A helical surface that mixes small residues with charged ones poses two chemical problems. A binder must cover the flat, nonpolar patches closely, and it must supply partners for the polar groups that it pulls out of water. Here the surface belongs to a tetratricopeptide repeat protein from Phycisphaerae, and the binder is an antibody Fv. All structures and effects described come from computational prediction, and no binding has been measured.

Target sequence: MSERIEQLQKLLETDPNDPFCLYGLAQEYGKEDDHEQAVAWYDRTLEADANYCYAYYHKAKSLDELDRTEEARETLERGIERAQAVGDEKALGELAGYLDALT

Starting Fv: VH: QVQLQQSGAEVKKPGESLKISCKGSGYSRTGGSIGWVRQMPGKGLEWMGIIWRRAGIIRYSPSFQGQVTISADKSISTAYMQWSSLKASDTAMYYCARMSYYFRPGDYGYTILAYDIWGQGTMVTVSS VL: DIQMTQSPSTLSASVGDRVTITCRASQSIDDNLAWYQQKPGKAPKLLIYQASNLQSGVPSRFSGSESGTEFTLTISSLQPDDFATYYCQQVYDVRHTFGQGTKLEIK

The prefixes H: and L: mark the heavy and light chains, and residues without a prefix belong to the target. Numbering runs sequentially along each chain and follows no antibody convention. Each round modifies the incumbent, the best design so far, and is judged against it.

## Round 1: A charge and a proline

H:R59D reverses the charge of a CDR-H2 arginine that pairs with Glu89, while H:P105L replaces a CDR-H3 proline with no lasting target contact. Predicted binding is much weaker, and no reliable bound arrangement emerges. Aspartate would probably repel Glu89, although losing the proline could also unsettle its loop.

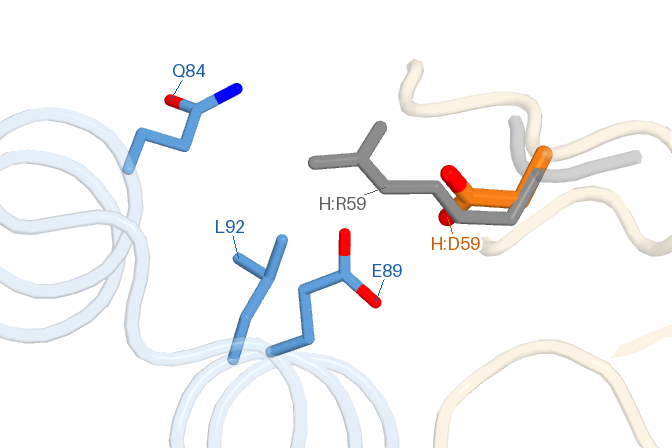
H:R59D near Gln84, Glu89 and Leu92, with the old side chain gray, the new one orange and target residues blue. In every panel, a dashed line is a polar contact in that particular model; the text counts only contacts that most of the models share.

## Round 2: Two aromatic rings

H:F103L changes a ring lying against Lys61 and Tyr98, L:Y92S changes a CDR-L3 ring against Lys90, and H:P105I revisits the proline. The set is expected to reduce affinity. H:Leu103 keeps both neighbors, but L:Ser92 only grazes Lys90, as H:Ile105 does Glu65. Poorer cover for the hydrocarbon stem of Lys90 is one plausible cost.

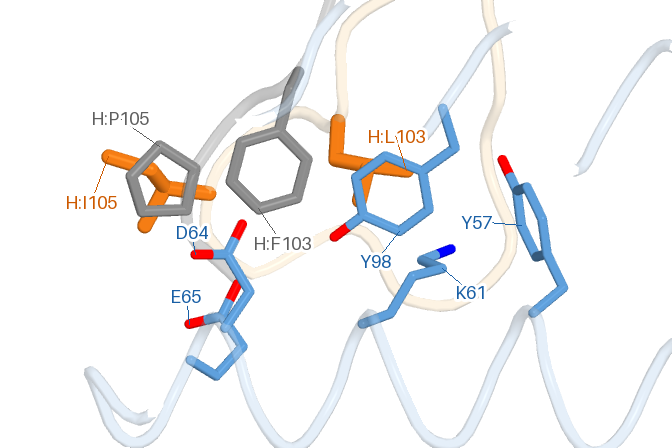
H:F103L and H:P105I with Tyr57, Lys61, Glu65 and Tyr98.

## Round 3: Across the heavy chain

H:R59S and H:F103W alter the partners of Glu89 and of Lys61 and Tyr98. H:Y108D replaces a tyrosine that touches Gln27, Gly30 and His58 and hydrogen-bonds to Tyr42.

Predicted binding weakens. H:Ser59 loses contact, H:Trp103 retains only Lys61, and H:Asp108 merely brushes His58 and Lys61. L:Arg95 takes over the salt bridge to Glu89, but the like-charged L:Asp93 also draws near, which may offset the benefit.

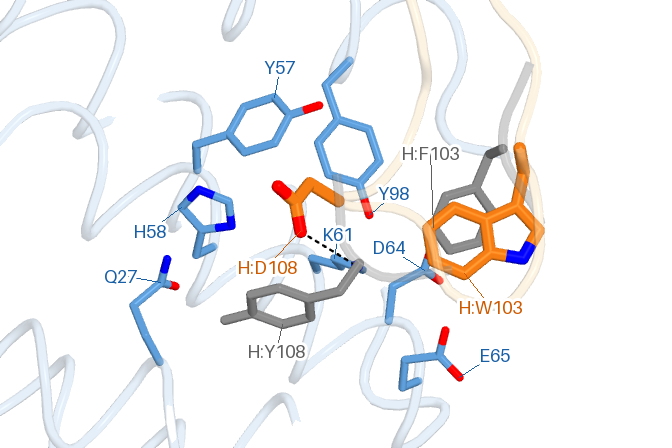
H:Y108D and H:F103W with Gln27, His58, Lys61 and Tyr98.

## Round 4: Heavy positions 52 and 108

H:W52Y changes the CDR-H2 ring resting on Gly93, Ala96 and Asp100, and H:Y108A shortens the tyrosine that reaches Tyr42. Predicted binding is stronger, and the pair enters the incumbent.

H:Tyr52 covers Gly93, Ala96 and Gly97, while H:Ala108 hardly meets His58. Such small target residues leave the helix backbone exposed, and the smaller ring may lie more comfortably on it. Neither replacement is tested alone, but the design evidently can do without the bond to Tyr42.

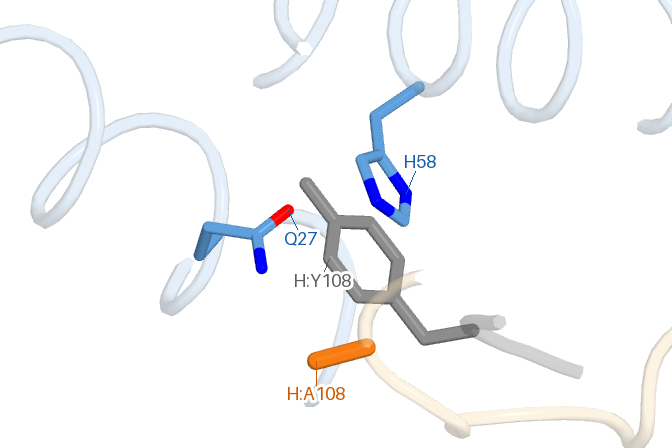
H:Y108A near Gln27 and His58, with the old binder superimposed on the new pose.

## Round 5: Three rings together

H:Y52L, H:Y101G and H:F103A replace the rings covering the stretch from Gly93 to Ala101, along with Lys61. A large loss of affinity is expected. H:Leu52 holds only Ala96, the two small residues scarcely reach the target, and the Fv shifts. The backbones of H:Gly32, H:Arg53 and H:Arg54 lose their hydrogen bonds to Asp100, suggesting that the rings help position this polar network.

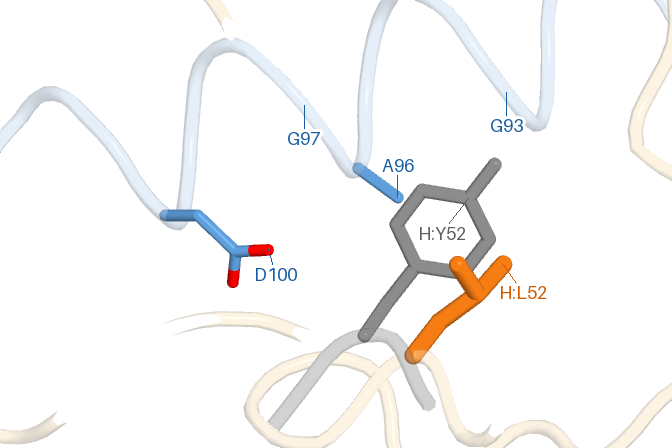
H:Y52L beside Gly93, Ala96, Gly97 and Asp100.

## Round 6: Glycine and isoleucine

H:G32N adds a side chain to a CDR-H1 glycine that bonds to Asp100 backbone to backbone. H:I57P replaces the CDR-H2 residue touching Leu92. The variant has weaker predicted binding. H:Asn32 still bonds to the Asp100 backbone, but H:Pro57 meets Ala96 instead of Leu92. Uncovering that leucine or constraining the loop could account for the decline.

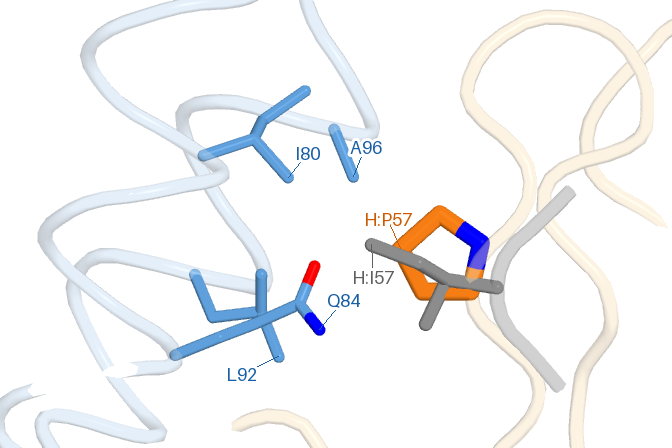
H:I57P with Ile80, Gln84, Leu92 and Ala96.

## Round 7: The end of the last helix

H:Arg54 lies against Leu99 and Asp100, bonds to the backbones of Leu99 and Leu102, and binds Asp100 through its own backbone. H:R54P is combined with H:T30V and H:Y110V, at residues that lightly touch Asp100 and Tyr57, respectively.

These replacements are expected to reduce affinity. H:Pro54 packs against Leu99, Asp100 and Thr103 but makes none of the arginine's hydrogen bonds, and the Fv moves, with other residues rearranging around Asp100. Proline has no hydrogen to donate, so it probably suits this helix end poorly.

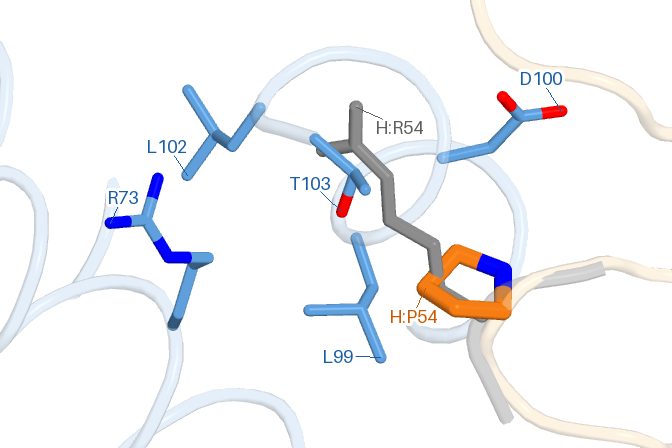
H:R54P with Arg73, Leu99, Asp100, Leu102 and Thr103.

## Round 8: Heavy positions 53, 101 and 110

H:R53Q changes a residue that binds Asp100 through its backbone. H:Y101F removes the hydroxyl from the ring over Gly97 and Ala101, and H:Y110S shrinks a residue that skims Tyr57. Predicted binding strengthens, so all three are carried forward.

H:Gln53 preserves the backbone bond, and H:Ser110 has no steady partner. H:Phe101 now also reaches Tyr57, Glu94 and Tyr98, although the H:Gly32 bond to Asp100 lapses. A ring with no hydroxyl to satisfy may settle deeper between the helices, but its share of the gain is not isolated.

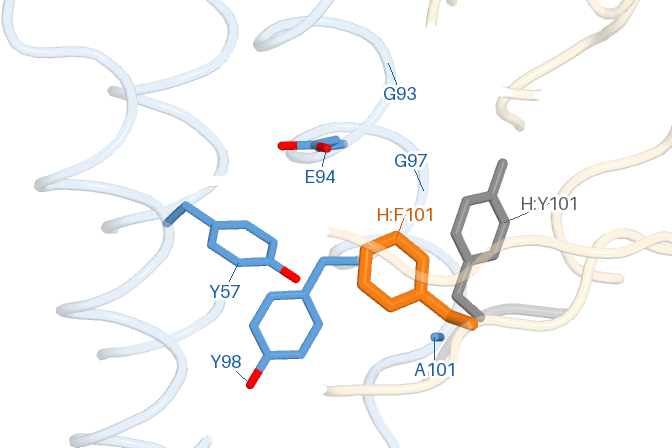
H:Y101F among Tyr57, Glu94, Gly97, Tyr98 and Ala101.

## Round 9: Three separate loops

H:I57V shortens the partner of Leu92, H:A108Y restores the tyrosine near His58, and L:D93N neutralizes a residue at the fringe of Lys90. Predicted binding is weaker than the incumbent's. H:Val57 keeps Leu92, and H:Tyr108 regains Gln27, His58 and the bond to Tyr42. However, H:Thr111 loses a hydrogen bond to Tyr57 and H:Phe101 leaves Glu94, so the added reach may come at the expense of the rest of CDR-H3.

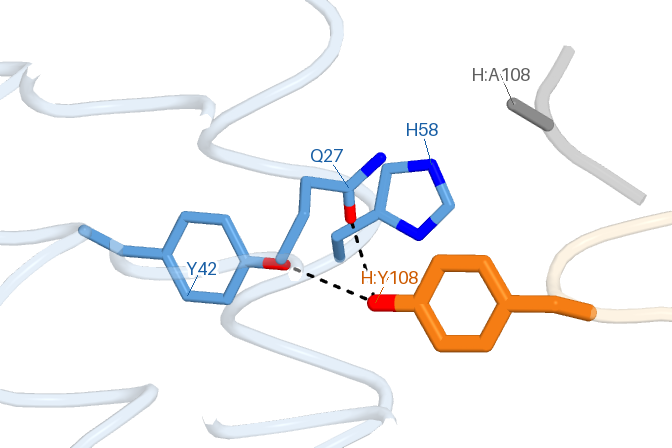
H:A108Y near Gln27, Tyr42 and His58, with the old binder overlaid on the new pose.

## Round 10: Charges in CDR-H3

H:G109K and H:S110E put charges at a glycine just touching His58 and a serine with no regular partner. H:I57L changes the branching beside Leu92. Lower affinity is expected. H:Leu57 keeps its contact and H:Lys109 gains none, while H:Glu110 lies against Tyr54 and Glu94. Two neighboring carboxylates may be unfavorable, and H:Phe101 also slips off Tyr57 and Glu94.

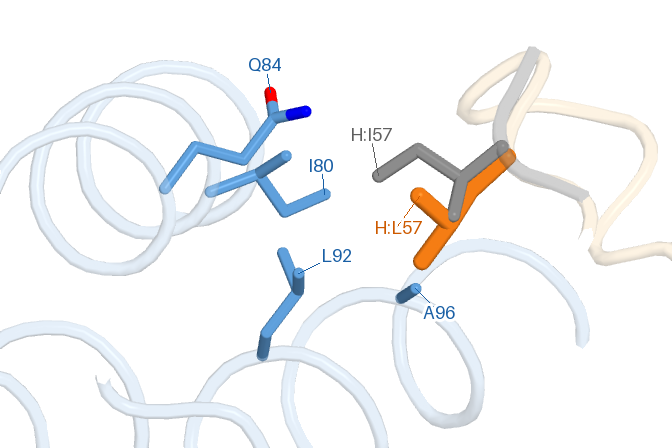
H:I57L with Ile80, Gln84, Leu92 and Ala96.

## Round 11: Around Glu89

H:R59K and L:V94F alter the salt bridge to Glu89 and the valine packed against it, while H:G109M changes the glycine near His58. The result is weaker predicted binding. H:Lys59 maintains the bridge, but L:Phe94 loses Glu89 and H:Met109 only skirts Tyr23 and His58. The added bulk appears to find no useful seat.

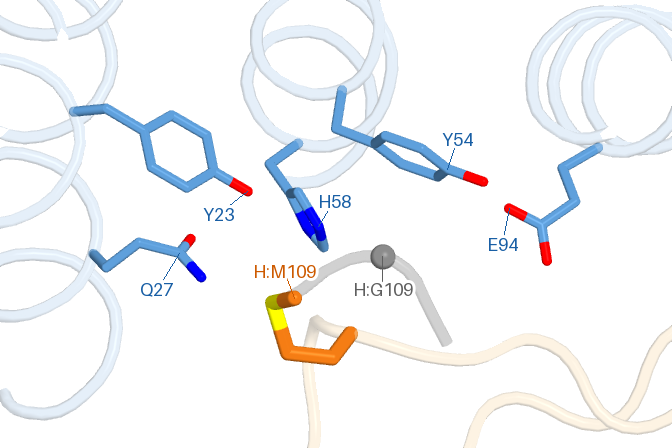
H:G109M near Tyr23, Gln27, Tyr54 and His58.

## Round 12: Heavy positions 53, 57 and 108

H:Q53N and H:I57V shorten residues contacting Asp100 and Leu92, and H:A108F places a ring where alanine brushes His58. This combination is expected to reduce affinity. Both shortened residues keep their contacts, and H:Phe108 reaches Gly30. As in round 9, H:Thr111 gives up its bond to Tyr57, which may contribute to the loss.

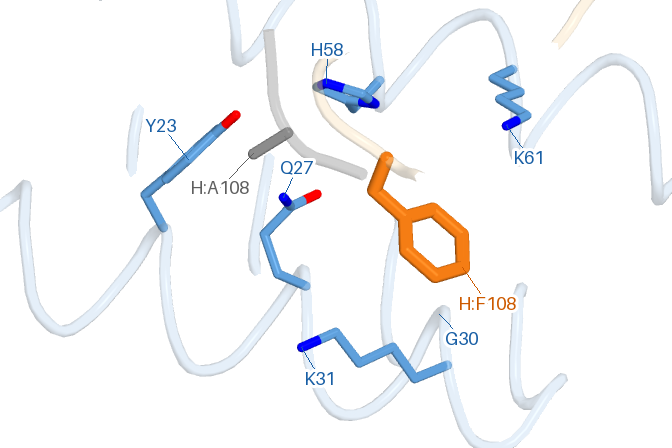
H:A108F with Gln27, Gly30, Lys31 and His58.

## Round 13: Beta-branched side chains

H:S33T modifies a serine that hydrogen-bonds to Asp100, H:Y52I replaces the ring on Ala96 and Gly97, and H:G106T changes a glycine at the edge of Lys61. Predicted binding is far weaker, with no dependable pose from which to read contacts. Branching close to the backbone may crowd these sites, and, as in round 5, a flat ring at H:52 has been lost.

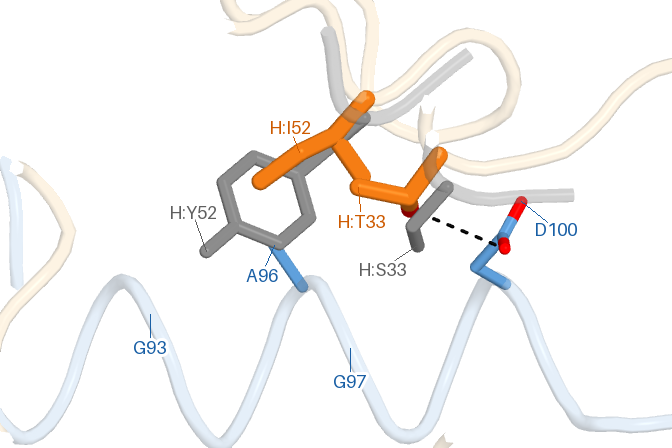
H:Y52I and H:S33T with Gly93, Ala96, Gly97 and Asp100.

## Round 14: Larger nonpolar residues

H:I57F and H:G109L enlarge the residues beside Leu92 and His58. The pair is expected to reduce affinity sharply. H:Phe57 adds Ala96 and H:Leu109 packs against Gln27 and His58, while H:Ser33 and H:Phe101 lose packing on Asp100 and Glu94. These contacts do not explain so large a decline. Every variant that replaces H:Gly109 fares worse, hinting that the loop needs glycine's flexibility.

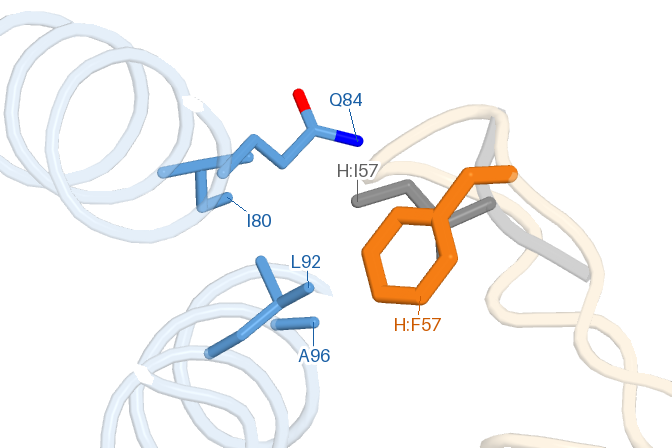
H:I57F with Ile80, Gln84, Leu92 and Ala96.

## Round 15: Three arginines

H:R54I replaces the arginine bonded to the backbones of Leu99 and Leu102. H:R104G and L:R95W replace arginines without persistent contacts. Predicted binding becomes weaker. L:Trp95 reaches Glu89, and H:Ile54 keeps its packing and its backbone bond to Asp100, but the bonds to Leu99 and Leu102 disappear. Together with round 7, this suggests that the exposed carbonyls at the helix end favor a side-chain donor.

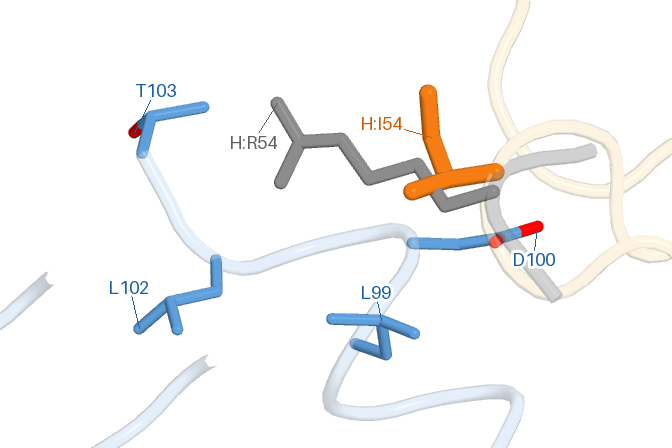
H:R54I with Leu99, Asp100, Leu102 and Thr103.

## Round 16: Three hydroxyl groups

L:N32Y changes a CDR-L1 residue with no stable contact, L:V94T changes the valine against Glu89, and H:A108Y again enlarges the alanine near His58. Together they are expected to enhance affinity, and the variant becomes the incumbent.

L:Tyr32 packs against and hydrogen-bonds to both Lys90 and Glu94. L:Thr94, similar in shape to valine, keeps its packing and adds a bond to Glu89. H:Tyr108 now rests on Gln27 and Lys31. Since that tyrosine accompanied a loss in round 9, the new light-chain bonds are an attractive explanation, though an untested one.

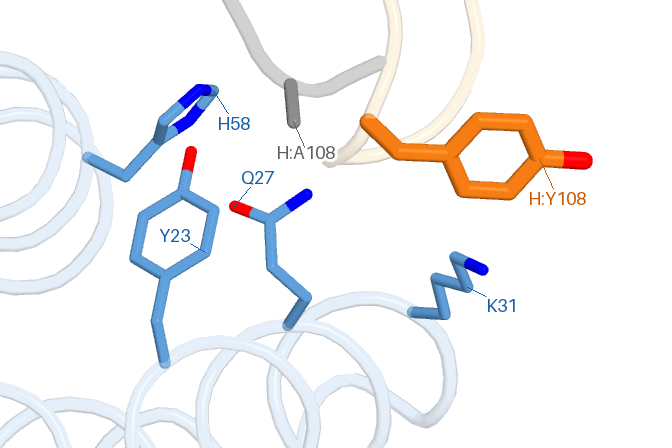
H:A108Y with Tyr23, Gln27, Lys31 and His58.

## Round 17: Heavy 108 and light 94

H:Y108A removes the ring from Gln27 and Lys31, and L:T94R replaces the threonine bonded to Glu89. Predicted binding is weaker. H:Ala108 makes a backbone bond to His58, while L:Arg94 touches Glu89 without forming a salt bridge or hydrogen bond. H:Ile57 also leaves Gln84, and H:Phe101 leaves Tyr57. Either replacement could be responsible, but an opposite charge clearly does not guarantee an ion pair.

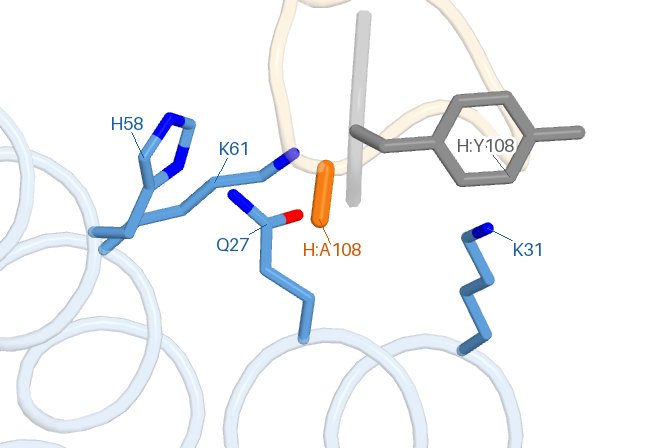
H:Y108A with Gln27, Lys31, His58 and Lys61.

## Round 18: A methyl group and two acids

H:I57V trims the residue touching Gln84 and Leu92. H:D107S and L:D93N neutralize aspartates that graze Lys61 and the Glu89 and Lys90 pair, respectively. Predicted binding is essentially unchanged, and the incumbent stands. H:Val57 keeps only Leu92, L:Asn93 settles against Glu89, and L:Tyr32 loses its bond to Lys90. Small gains and losses may cancel.

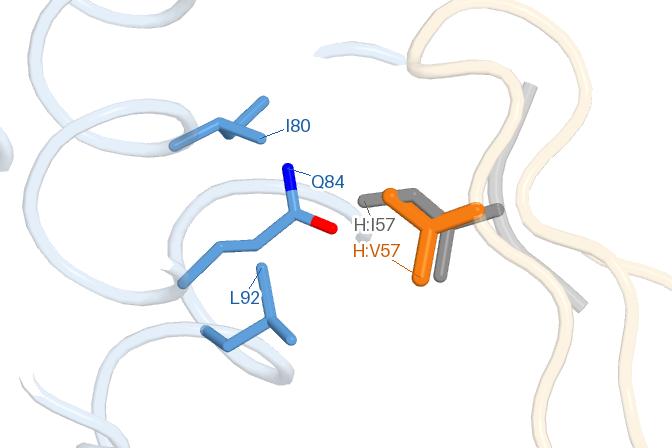
H:I57V with Ile80, Gln84 and Leu92.

## The resulting design

The best design comes from round 16. It carries H:W52Y, H:R53Q, H:Y101F, H:Y110S, L:N32Y and L:V94T, with H:108 back at its original tyrosine. Its interface is modelled with confidence, and its predicted binding is much stronger than that of the starting Fv.

Final Fv: VH: QVQLQQSGAEVKKPGESLKISCKGSGYSRTGGSIGWVRQMPGKGLEWMGIIYQRAGIIRYSPSFQGQVTISADKSISTAYMQWSSLKASDTAMYYCARMSFYFRPGDYGSTILAYDIWGQGTMVTVSS VL: DIQMTQSPSTLSASVGDRVTITCRASQSIDDYLAWYQQKPGKAPKLLIYQASNLQSGVPSRFSGSESGTEFTLTISSLQPDDFATYYCQQVYDTRHTFGQGTKLEIK

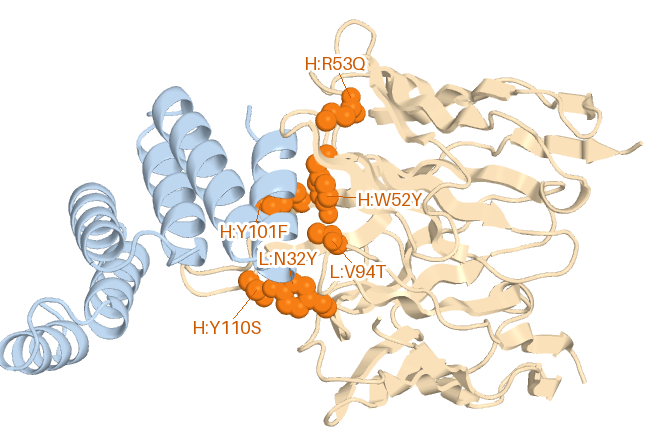
The final complex, with the target pale blue, the binder pale orange and side chains that differ from the start as orange spheres.

## What the target asks of a binder

The predictions favor aromatic rings over the last helix and its neighbor: tyrosine at H:52 on Gly93, Ala96 and Gly97, and phenylalanines at H:101 and H:103 against Tyr57 and Tyr98. A medium-sized aliphatic residue at H:57 covers Leu92. Tyrosine at H:108 adds contact with Gln27 and Lys31, though its value appears to depend on context.

Around this core, the favored designs give polar groups well-placed partners. H:Ser33 and the backbones of H:53 and H:54 hold Asp100, while the H:Arg54 side chain caps the helix end. Glu89 takes H:Arg59 and L:Thr94. L:Tyr32 bridges Lys90 and Glu94, supported by the ring of L:Tyr92 on Lys90 and by H:Thr111, which bonds to Glu94 and Tyr57.

Because replacements were always tested in groups, the cautions are inferences. The predictions disfavor removing the central rings, placing acids beside Glu89 or Glu94, introducing proline into CDR-H2, and adding bulk at H:109 or L:94. Extra contacts alone do not ensure stronger predicted binding.